Side-chain changes in a minibinder against ribonuclease VapC

The target is ribonuclease VapC from Haloarculaceae, or possibly one domain of it. Its site spans helices and loops, mixing nonpolar side chains with polar and charged ones.

Target sequence: MILDACFLIDLLEGDDAAVAKLDEISDDLLVVPTLVYTEVAVGIDPETAAGKRFEEIMDGIPLAPYDGEATRHAVDVQRDLQSRGERIGAVDAMIAGIALARGEPIVTRNAGEFARTPVRVSPY

The binder has 66 residues and two helices.

Starting sequence: SLTREYAEKHLRLIEEARRALDAIPGDDPEARRQEREAYEEFAEADRRLYEEFERRRAERRRAAAA

A model of the two together, with the target as the first chain:
């Protein structure tokens, strides 16, 4: 299960749906893309309670780096979407590439961002 | 902090990749080669930074457990 930025932010805020989703998937292998980690981390002061909670959550979840196999998928996804006039952002294409390379769904509140890609989505 | 140091360096790599990808005109074979190269360059830089970050995180975890 690939966790996206909105899921991590919702967890940090104690959102009931995000907490329930985490409990539901607690037996799955969870990973956070490095791209997602950075997106959340730049918005958090590490010296605050939120920053310390973020560190605690992330200490238990492995990071998934962007790599060459993810590149192949990211390139393929964007070309397919561009042929339909539906390109997504470069970062979203990279995240999709990671999910496709691993054969795993993305846990997200916003299924629409990936709806036109082959990426499986696990909404909450 | 280790998190802040990583995130700031990583954000710069991400923004550089985004700008390079956004600057590629069209969808001809040359544009497609340039796009692949930009993604591959980012993947290598991202991997190096990630490996350094993970080594430092793992070391901090071991020190705290001792």
């Amino acid at each position: 299960m690939i966790l996206d930025a909105c899921f991590l932010i919702d967890l940090l805020e104690g959102d009931d749906a995000a907490v329930a989703k985490l409990d539901e998937i607690s037996d799955d292998l969870l990973v956070v893309p490095t791209l997602v980690y950075t997106e959340v981390a730049v918005g958090i002061d590490p010296e605050t309670a939120a920053g310390k909670r973020f560190e605690e959550i992330m200490d238990g979840i492995p990071l998934a780096p962007y790599d060459g196999e993810a590149t192949r998928h990211a390139v393929d996804v964007q070309r397919d979407l561009q042929s339909r006039g539906e390109r997504i952002g470069a970062v979203d294409a990279m995240i999709a590439g990671i999910a496709l390379a691993r054969g795993e769904p993305i846990v997200t509140r916003n299924a629409g961002e990936f709806a036109r890609t082959p990426v499986r989505v696990s909404p909450y | 902090s280790l998190t802040r140091e990583y995130a700031e360096k990583h954000l710069r790599l991400i923004e550089e990749a985004r700008r390079a990808l956004d600057a590629i005109p069209g969808d001809d074979p040359e544009a497609r080669r340039q796009e692949r190269e930009a993604y591959e360059e980012f993947a290598e830089a991202d991997r190096r930074l990630y490996e350094e970050f993970e080594r430092r995180r793992a070391e901090r975890r071991r020190a705290a457990a001792a």

All structures and binding outcomes here are computed, not measured. Each variant changes the best binder so far, called the template, and is compared with it. Changes carry forward only when a variant becomes the template.

Do p.Asp46Val and p.Tyr50Met improve complementarity with the target?

Prediction: No, binding worsens greatly. In the template's second helix, Asp46 hydrogen-bonds to target Thr34 and the Tyr66 backbone, while Tyr50 rests against target Thr34, Leu63 and Pro65. The variant cannot be placed reliably, so its contacts are unknown.

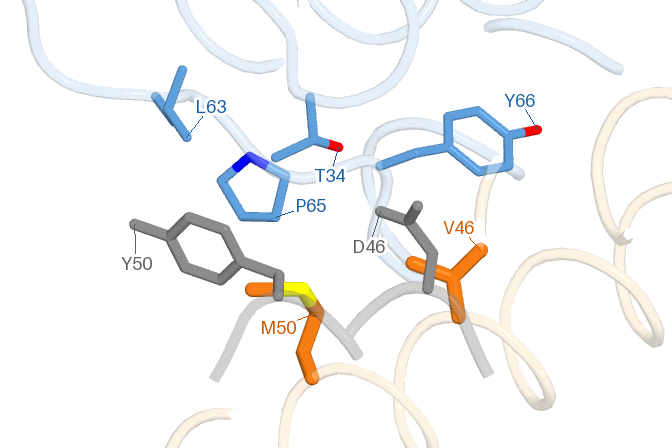
Changes p.Asp46Val and p.Tyr50Met (old side chains gray, new orange) beside target Thr34, Leu63, Pro65 and Tyr66 (blue). These views use one predicted model apiece and draw its polar contacts as dashes; the text goes by what most predictions agree on, which may be fewer bonds.

What verdict would you give p.Arg33His with p.Arg61Glu?

Prediction: Unfavourable; binding goes down. Binder position 33 makes no lasting contact either way. Arg61 loses its salt bridge to target Asp59, a plausible cause, since glutamate cannot pair with another negative charge.

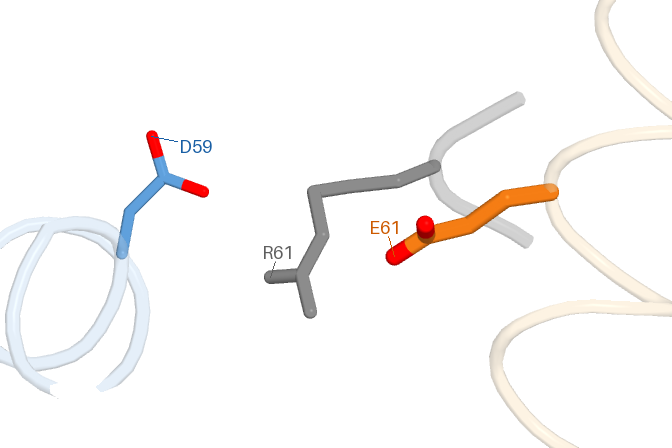
Change p.Arg61Glu with target Asp59.

How does predicted affinity respond to p.Arg33Met and p.Tyr50Glu?

Prediction: It falls sharply. Binder position 33 stays out of contact. Glu50 only grazes target Thr34, giving up tyrosine's contacts with target Leu63 and Pro65. A carboxylate probably suits that nonpolar patch poorly.

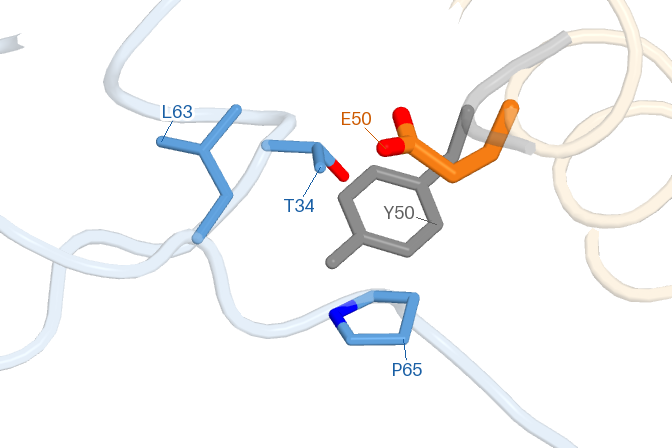
Change p.Tyr50Glu with target Thr34, Leu63 and Pro65.

Do p.Ile14Val and p.Tyr50Leu reduce predicted affinity?

Prediction: No, they raise it, and this variant becomes the template. Leu50 still covers target Thr34, Leu63 and Pro65 without tyrosine's hydrogen bond to the Leu63 backbone, suggesting that packing matters more here. In the first helix, Val14 keeps target Leu35 but loses Thr38. Neither change can be credited alone.

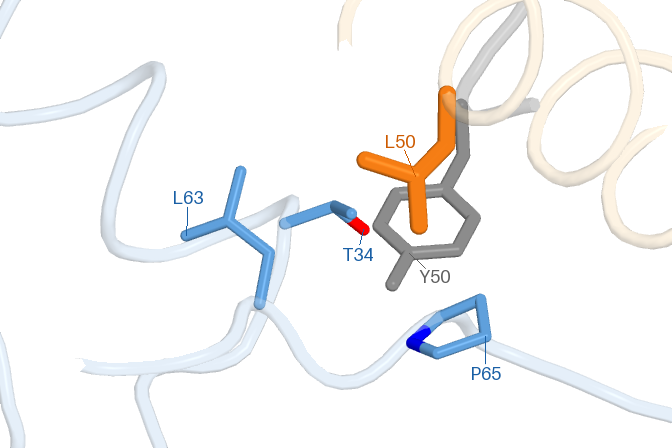
Change p.Tyr50Leu with target Thr34, Leu63 and Pro65.

Is the variant with p.Glu8Gln and p.Arg32Gln a poorer binder than the template?

Prediction: No, roughly an equivalent one. Binder position 8 stays out of contact. Gln32 removes a positive charge near target Arg79 but only brushes that residue and target Val75.

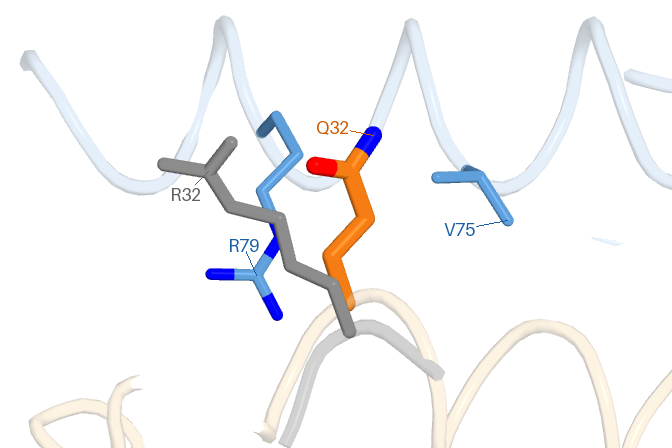
Change p.Arg32Gln with target Val75 and Arg79.

Would p.Thr3Asp and p.Arg32Val make modelled binding worse or better?

Prediction: Worse. Binder Thr3 hydrogen-bonds to target Tyr37 and Glu55; aspartate loses both bonds and probably repels Glu55. Val32 lies against target Arg79 without the former charge conflict.

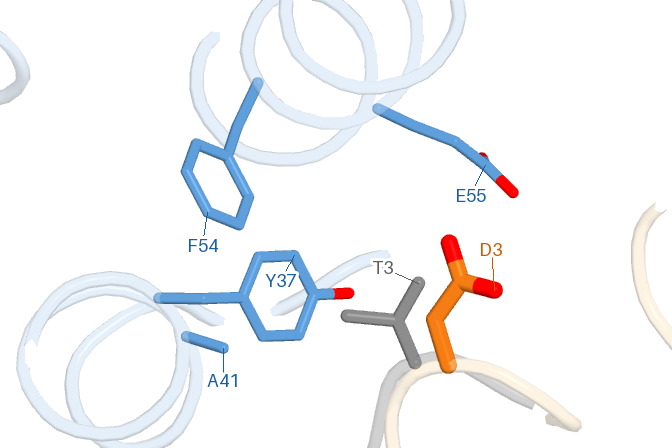
Change p.Thr3Asp with target Tyr37, Ala41, Phe54 and Glu55.

Do p.Ser1Glu, p.Thr3Ser, p.Leu50Phe and p.Glu54Arg improve the fit to the target?

Prediction: No, binding worsens greatly. Glu1 loses target Pro46, Ser3 only skims target Tyr37 and Glu55, and Arg54 loses a faint contact with target Leu63. Phe50 keeps leucine's partners, so the loosened amino terminus may contribute.

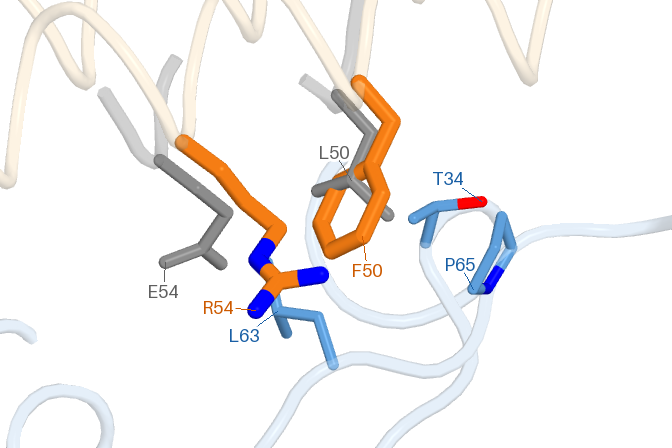
Changes p.Leu50Phe and p.Glu54Arg with target Thr34, Leu63 and Pro65.

What is the verdict on p.Tyr39Phe, p.Glu40Leu, p.Asp46Phe and p.Phe53Trp?

Prediction: Strongly unfavourable; binding goes far down. In the template, these positions span the site from target Val75 to Tyr37. No dependable bound arrangement emerges for the variant. A bulky ring replacing the small, hydrogen-bonding Asp46 is one suspect.

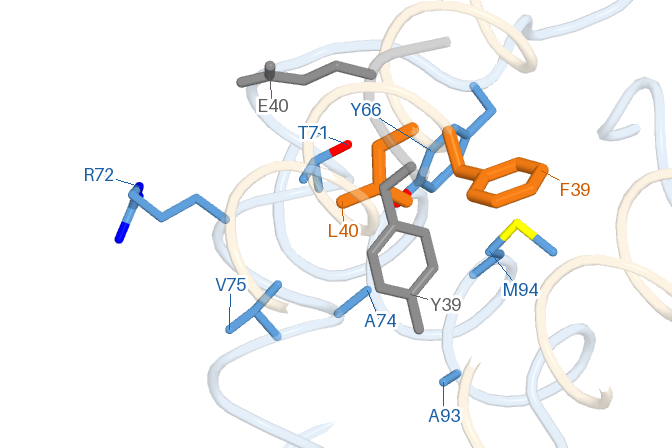
Changes p.Tyr39Phe and p.Glu40Leu, overlaid on the template's pose, with target Tyr66, Thr71, Val75 and Met94.

What happens to predicted affinity with p.Arg4Asn and p.Tyr6Thr?

Prediction: It falls steeply. Asn4 still meets target Pro46, but Thr6 loses the ring's contact with target Tyr37, and binder Thr3 loses its hydrogen bonds. Tyr6 may help seat this end of the helix.

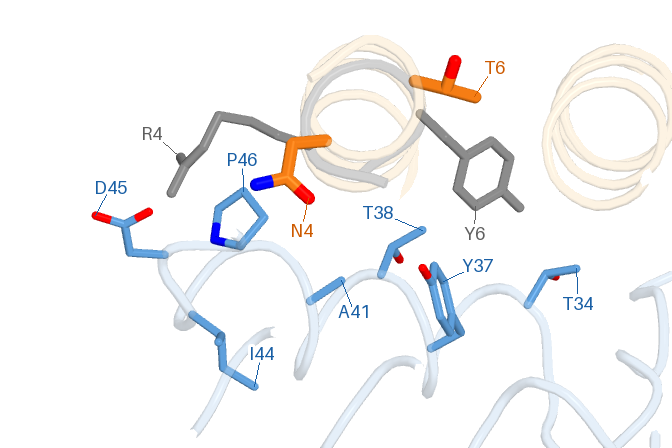
Changes p.Arg4Asn and p.Tyr6Thr with target Tyr37, Ala41 and Pro46.

Do p.Glu35Trp and p.Ala43Tyr reduce expected affinity?

Prediction: Yes, by a lot. Trp35 trades a salt bridge to target Arg87 for contact with target Gln78, Arg79 and Gln82. Tyr43 adds target Gly68 to alanine's partners, Tyr66 and Asp67. The lost charge pair or the added bulk could be responsible.

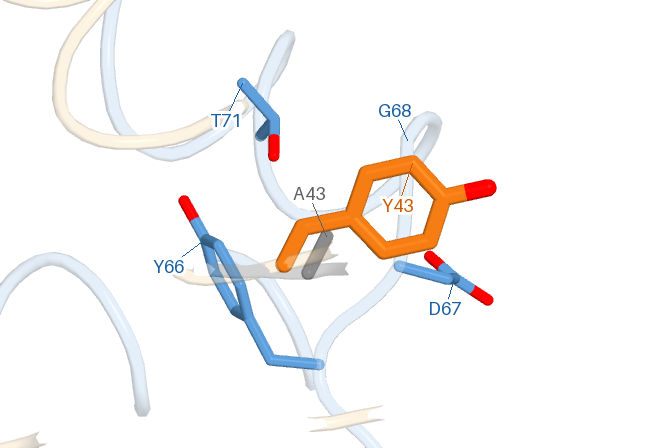
Change p.Ala43Tyr with target Tyr66, Asp67 and Gly68.

Is the variant with p.His10Asn and p.Asp46Thr a poorer binder than the template?

Prediction: Yes, a far poorer one. Binder His10 lies against target Thr34 and Leu35 and hydrogen-bonds to Thr38, near the bonds made by binder Asp46. Changing both may disrupt this polar cluster, though the variant's placement is too uncertain to tell.

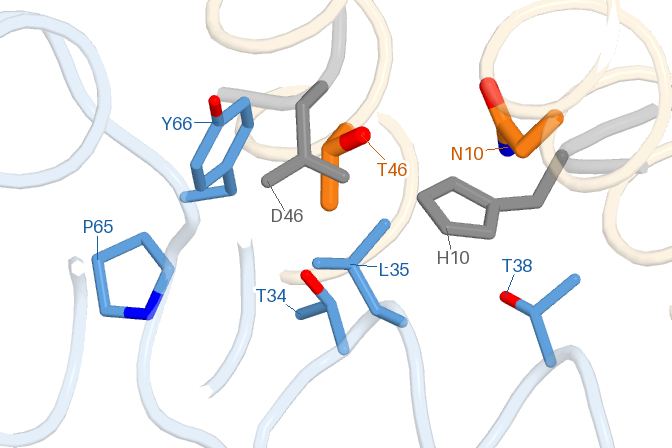
Changes p.His10Asn and p.Asp46Thr with target Thr34, Leu35, Thr38 and Tyr66.

Hypothetically, would p.Arg32Lys and p.Phe53Arg make binding worse or better?

Prediction: Neither, to any clear degree. Lys32 remains positive and lightly contacts target Val75 and Arg79. Arg53 loses target Tyr37 but keeps Leu63, its long chain perhaps standing in for the ring.

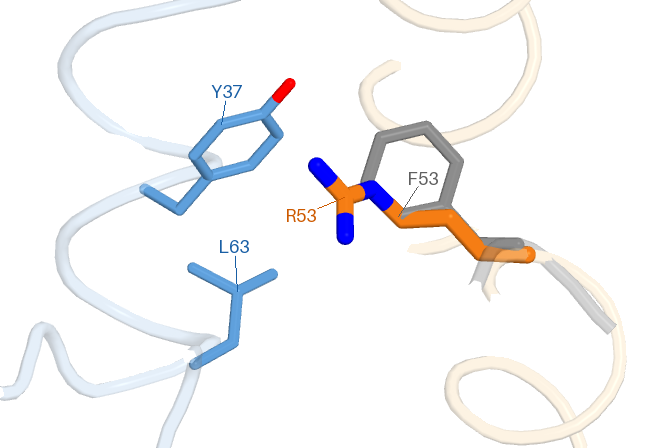
Change p.Phe53Arg with target Tyr37 and Leu63.

Do p.Ala7Leu and p.Asp27Glu improve complementarity at the interface?

Prediction: No, binding worsens greatly. Leu7 reaches target Tyr37 as well as Ala41, but the binder shifts and its Thr3 leaves Tyr37. In the binder's loop, Glu27 loses target Gln82. Leucine may be too large for alanine's space.

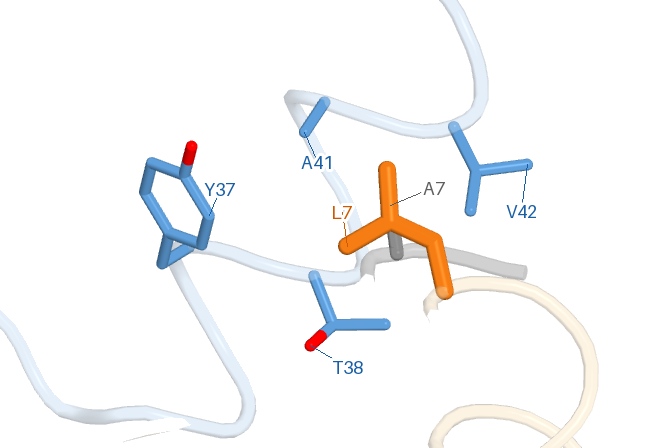
Change p.Ala7Leu with target Tyr37, Thr38, Ala41 and Val42.

What verdict would you give p.Tyr39Phe with p.Ala43Tyr?

Prediction: Very unfavourable; binding drops sharply. Phe39 keeps all of tyrosine's partners, including target Val75 and Met94. Tyr43 again reaches target Gly68, and binder Asp46 again loses packing against target Thr34, suggesting that bulk at position 43 disturbs its neighbours.

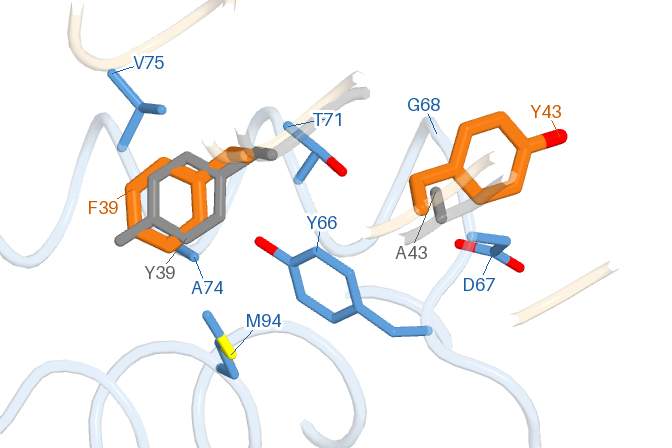
Changes p.Tyr39Phe and p.Ala43Tyr with target Tyr66, Gly68, Val75 and Met94.

How does predicted affinity respond to p.Val14Ile, p.Asp28Gly, p.Glu40Leu and p.Arg47Gln?

Prediction: It rises, and this variant becomes the template. Leu40 settles against target Thr71, which glutamate only grazes, and Gln47 meets target Pro65 and Asp67, where arginine has no stable contact. The restored Ile14 keeps target Leu35, and loop position 28 stays out of contact. The new packing may explain the gain, although no change is isolated.

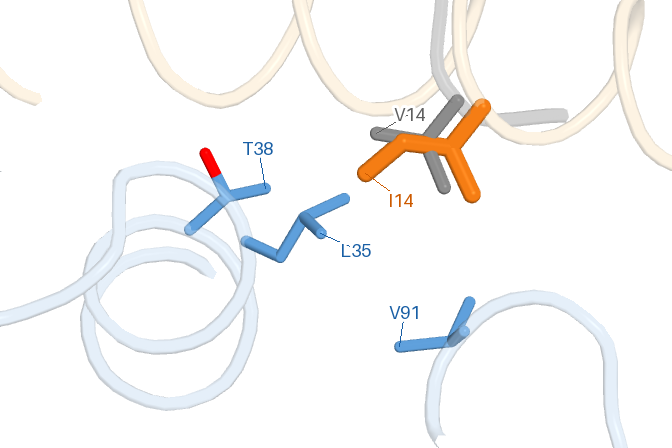
Change p.Val14Ile with target Leu35, Thr38 and Val91.

Do p.Glu51Arg and p.Arg57Lys reduce computed affinity?

Prediction: No, they raise it, and this variant becomes the template. Binder position 51 has no lasting contact either way, and Lys57 gives up faint contacts with target Met58, Asp59 and Leu63. The contacts do not explain the gain.

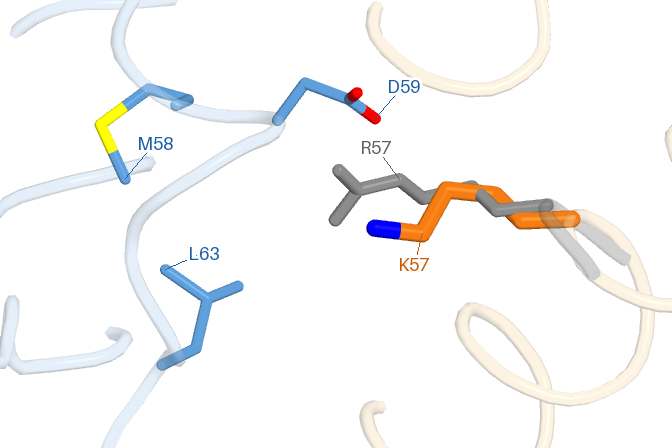
Change p.Arg57Lys with target Met58, Asp59 and Leu63.

Is the variant with p.Gln47Leu and p.Leu50Lys a poorer binder than the template?

Prediction: Yes, a poorer one. Leu47 keeps target Pro65 but loses Asp67. Lys50 still covers target Thr34, Leu63 and Pro65, but a charge beside this largely nonpolar patch may be costly.

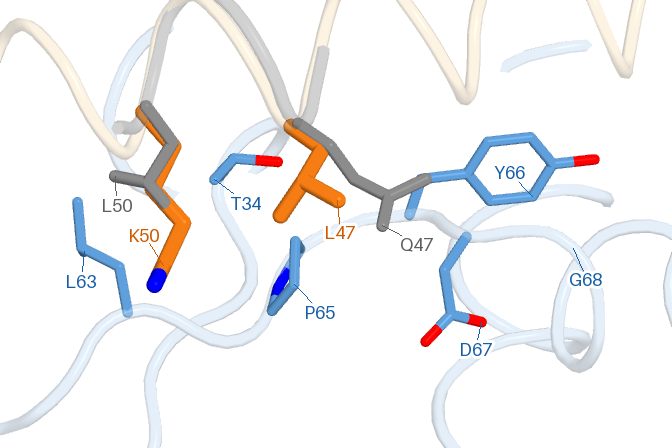
Changes p.Gln47Leu and p.Leu50Lys with target Thr34, Leu63, Pro65 and Asp67.

Would p.Ala7Val and p.Ala43Leu make modelled binding worse or better?

Prediction: Much worse. Val7 presses on target Val42, which alanine only brushes, and Leu43 keeps target Tyr66 and Asp67. Binder Thr3 loses its hydrogen bonds, so the larger side chains may prevent close seating.

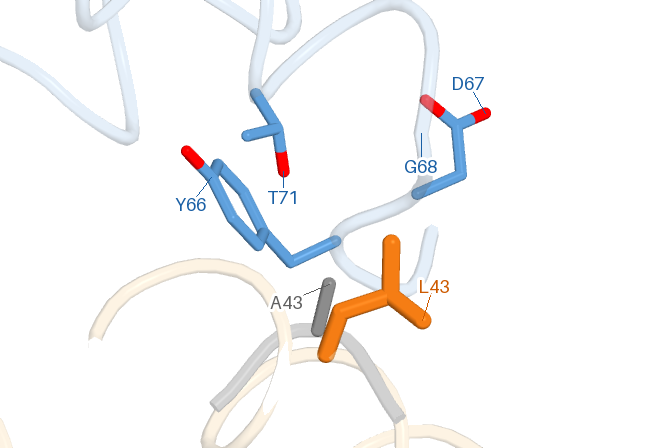
Change p.Ala43Leu with target Tyr66, Asp67, Gly68 and Thr71.

Do p.Pro25Glu, p.Arg32Gln, p.Asp46Ser and p.Arg60Glu improve complementarity with the target?

Prediction: No, binding is about unchanged. Ser46 loses aspartate's hydrogen bonds and only skims target Tyr66. Gln32 removes a charge conflict and hydrogen-bonds through its backbone to target Arg79, while binder positions 25 and 60 stay out of contact. Gain and loss may cancel, or serine may simply be small enough to fit.

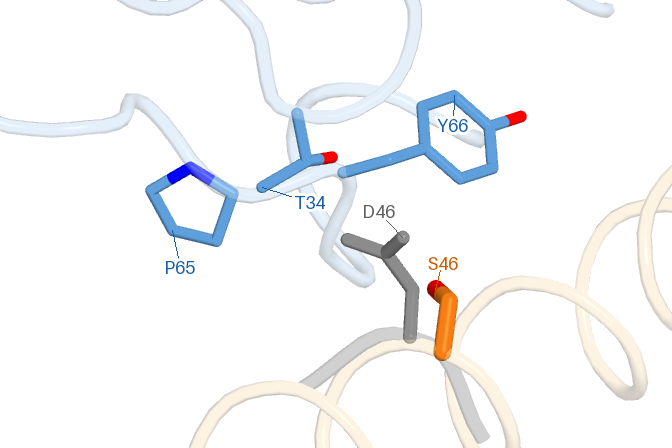
Change p.Asp46Ser with target Thr34, Pro65 and Tyr66.

The best design carries p.Asp28Gly, p.Glu40Leu, p.Arg47Gln, p.Tyr50Leu, p.Glu51Arg and p.Arg57Lys. It is predicted to bind far better than the starting design, with a confidently modelled interface.

Final sequence: SLTREYAEKHLRLIEEARRALDAIPGDGPEARRQEREAYLEFAEADQRLLREFERRKAERRRAAAA

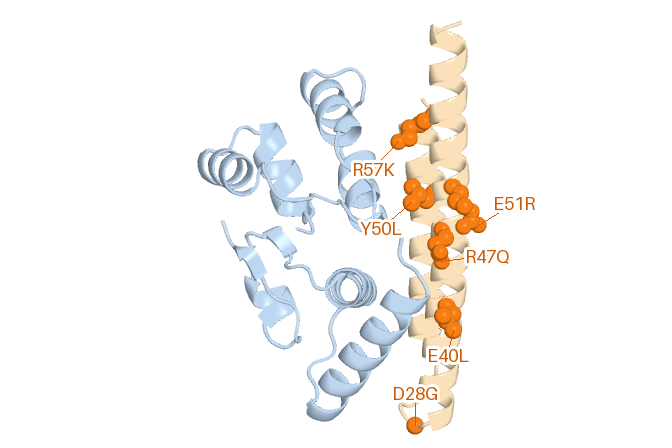
The final complex, with the target pale blue, the binder pale orange and side chains that differ from the start as orange spheres.

On the binder's first helix, the predictions favour Thr3 hydrogen-bonding to target Tyr37 and Glu55, an aromatic Tyr6 against target Tyr37, His10 bonding to target Thr38, and a branched nonpolar residue at 14 against target Leu35.

On the second helix, they favour nonpolar packing by Leu50 on target Leu63 and Pro65 and by Leu40 on target Thr71. The aromatic Tyr39 and Phe42 flank target Met94, though Phe42 is never varied. The favoured polar partners are Asp46 for target Thr34 and the Tyr66 backbone, Gln47 for target Asp67, Glu35 for target Arg87, and Arg61 for target Asp59. Binder positions 32 and 53 appear more tolerant.

The predictions disfavour enlarging the binder's alanines at 7 and 43, placing branched or bulky replacements at 46, putting charge at 50, or putting an acid at 3. Because every variant combines changes, each of these preferences remains an inference.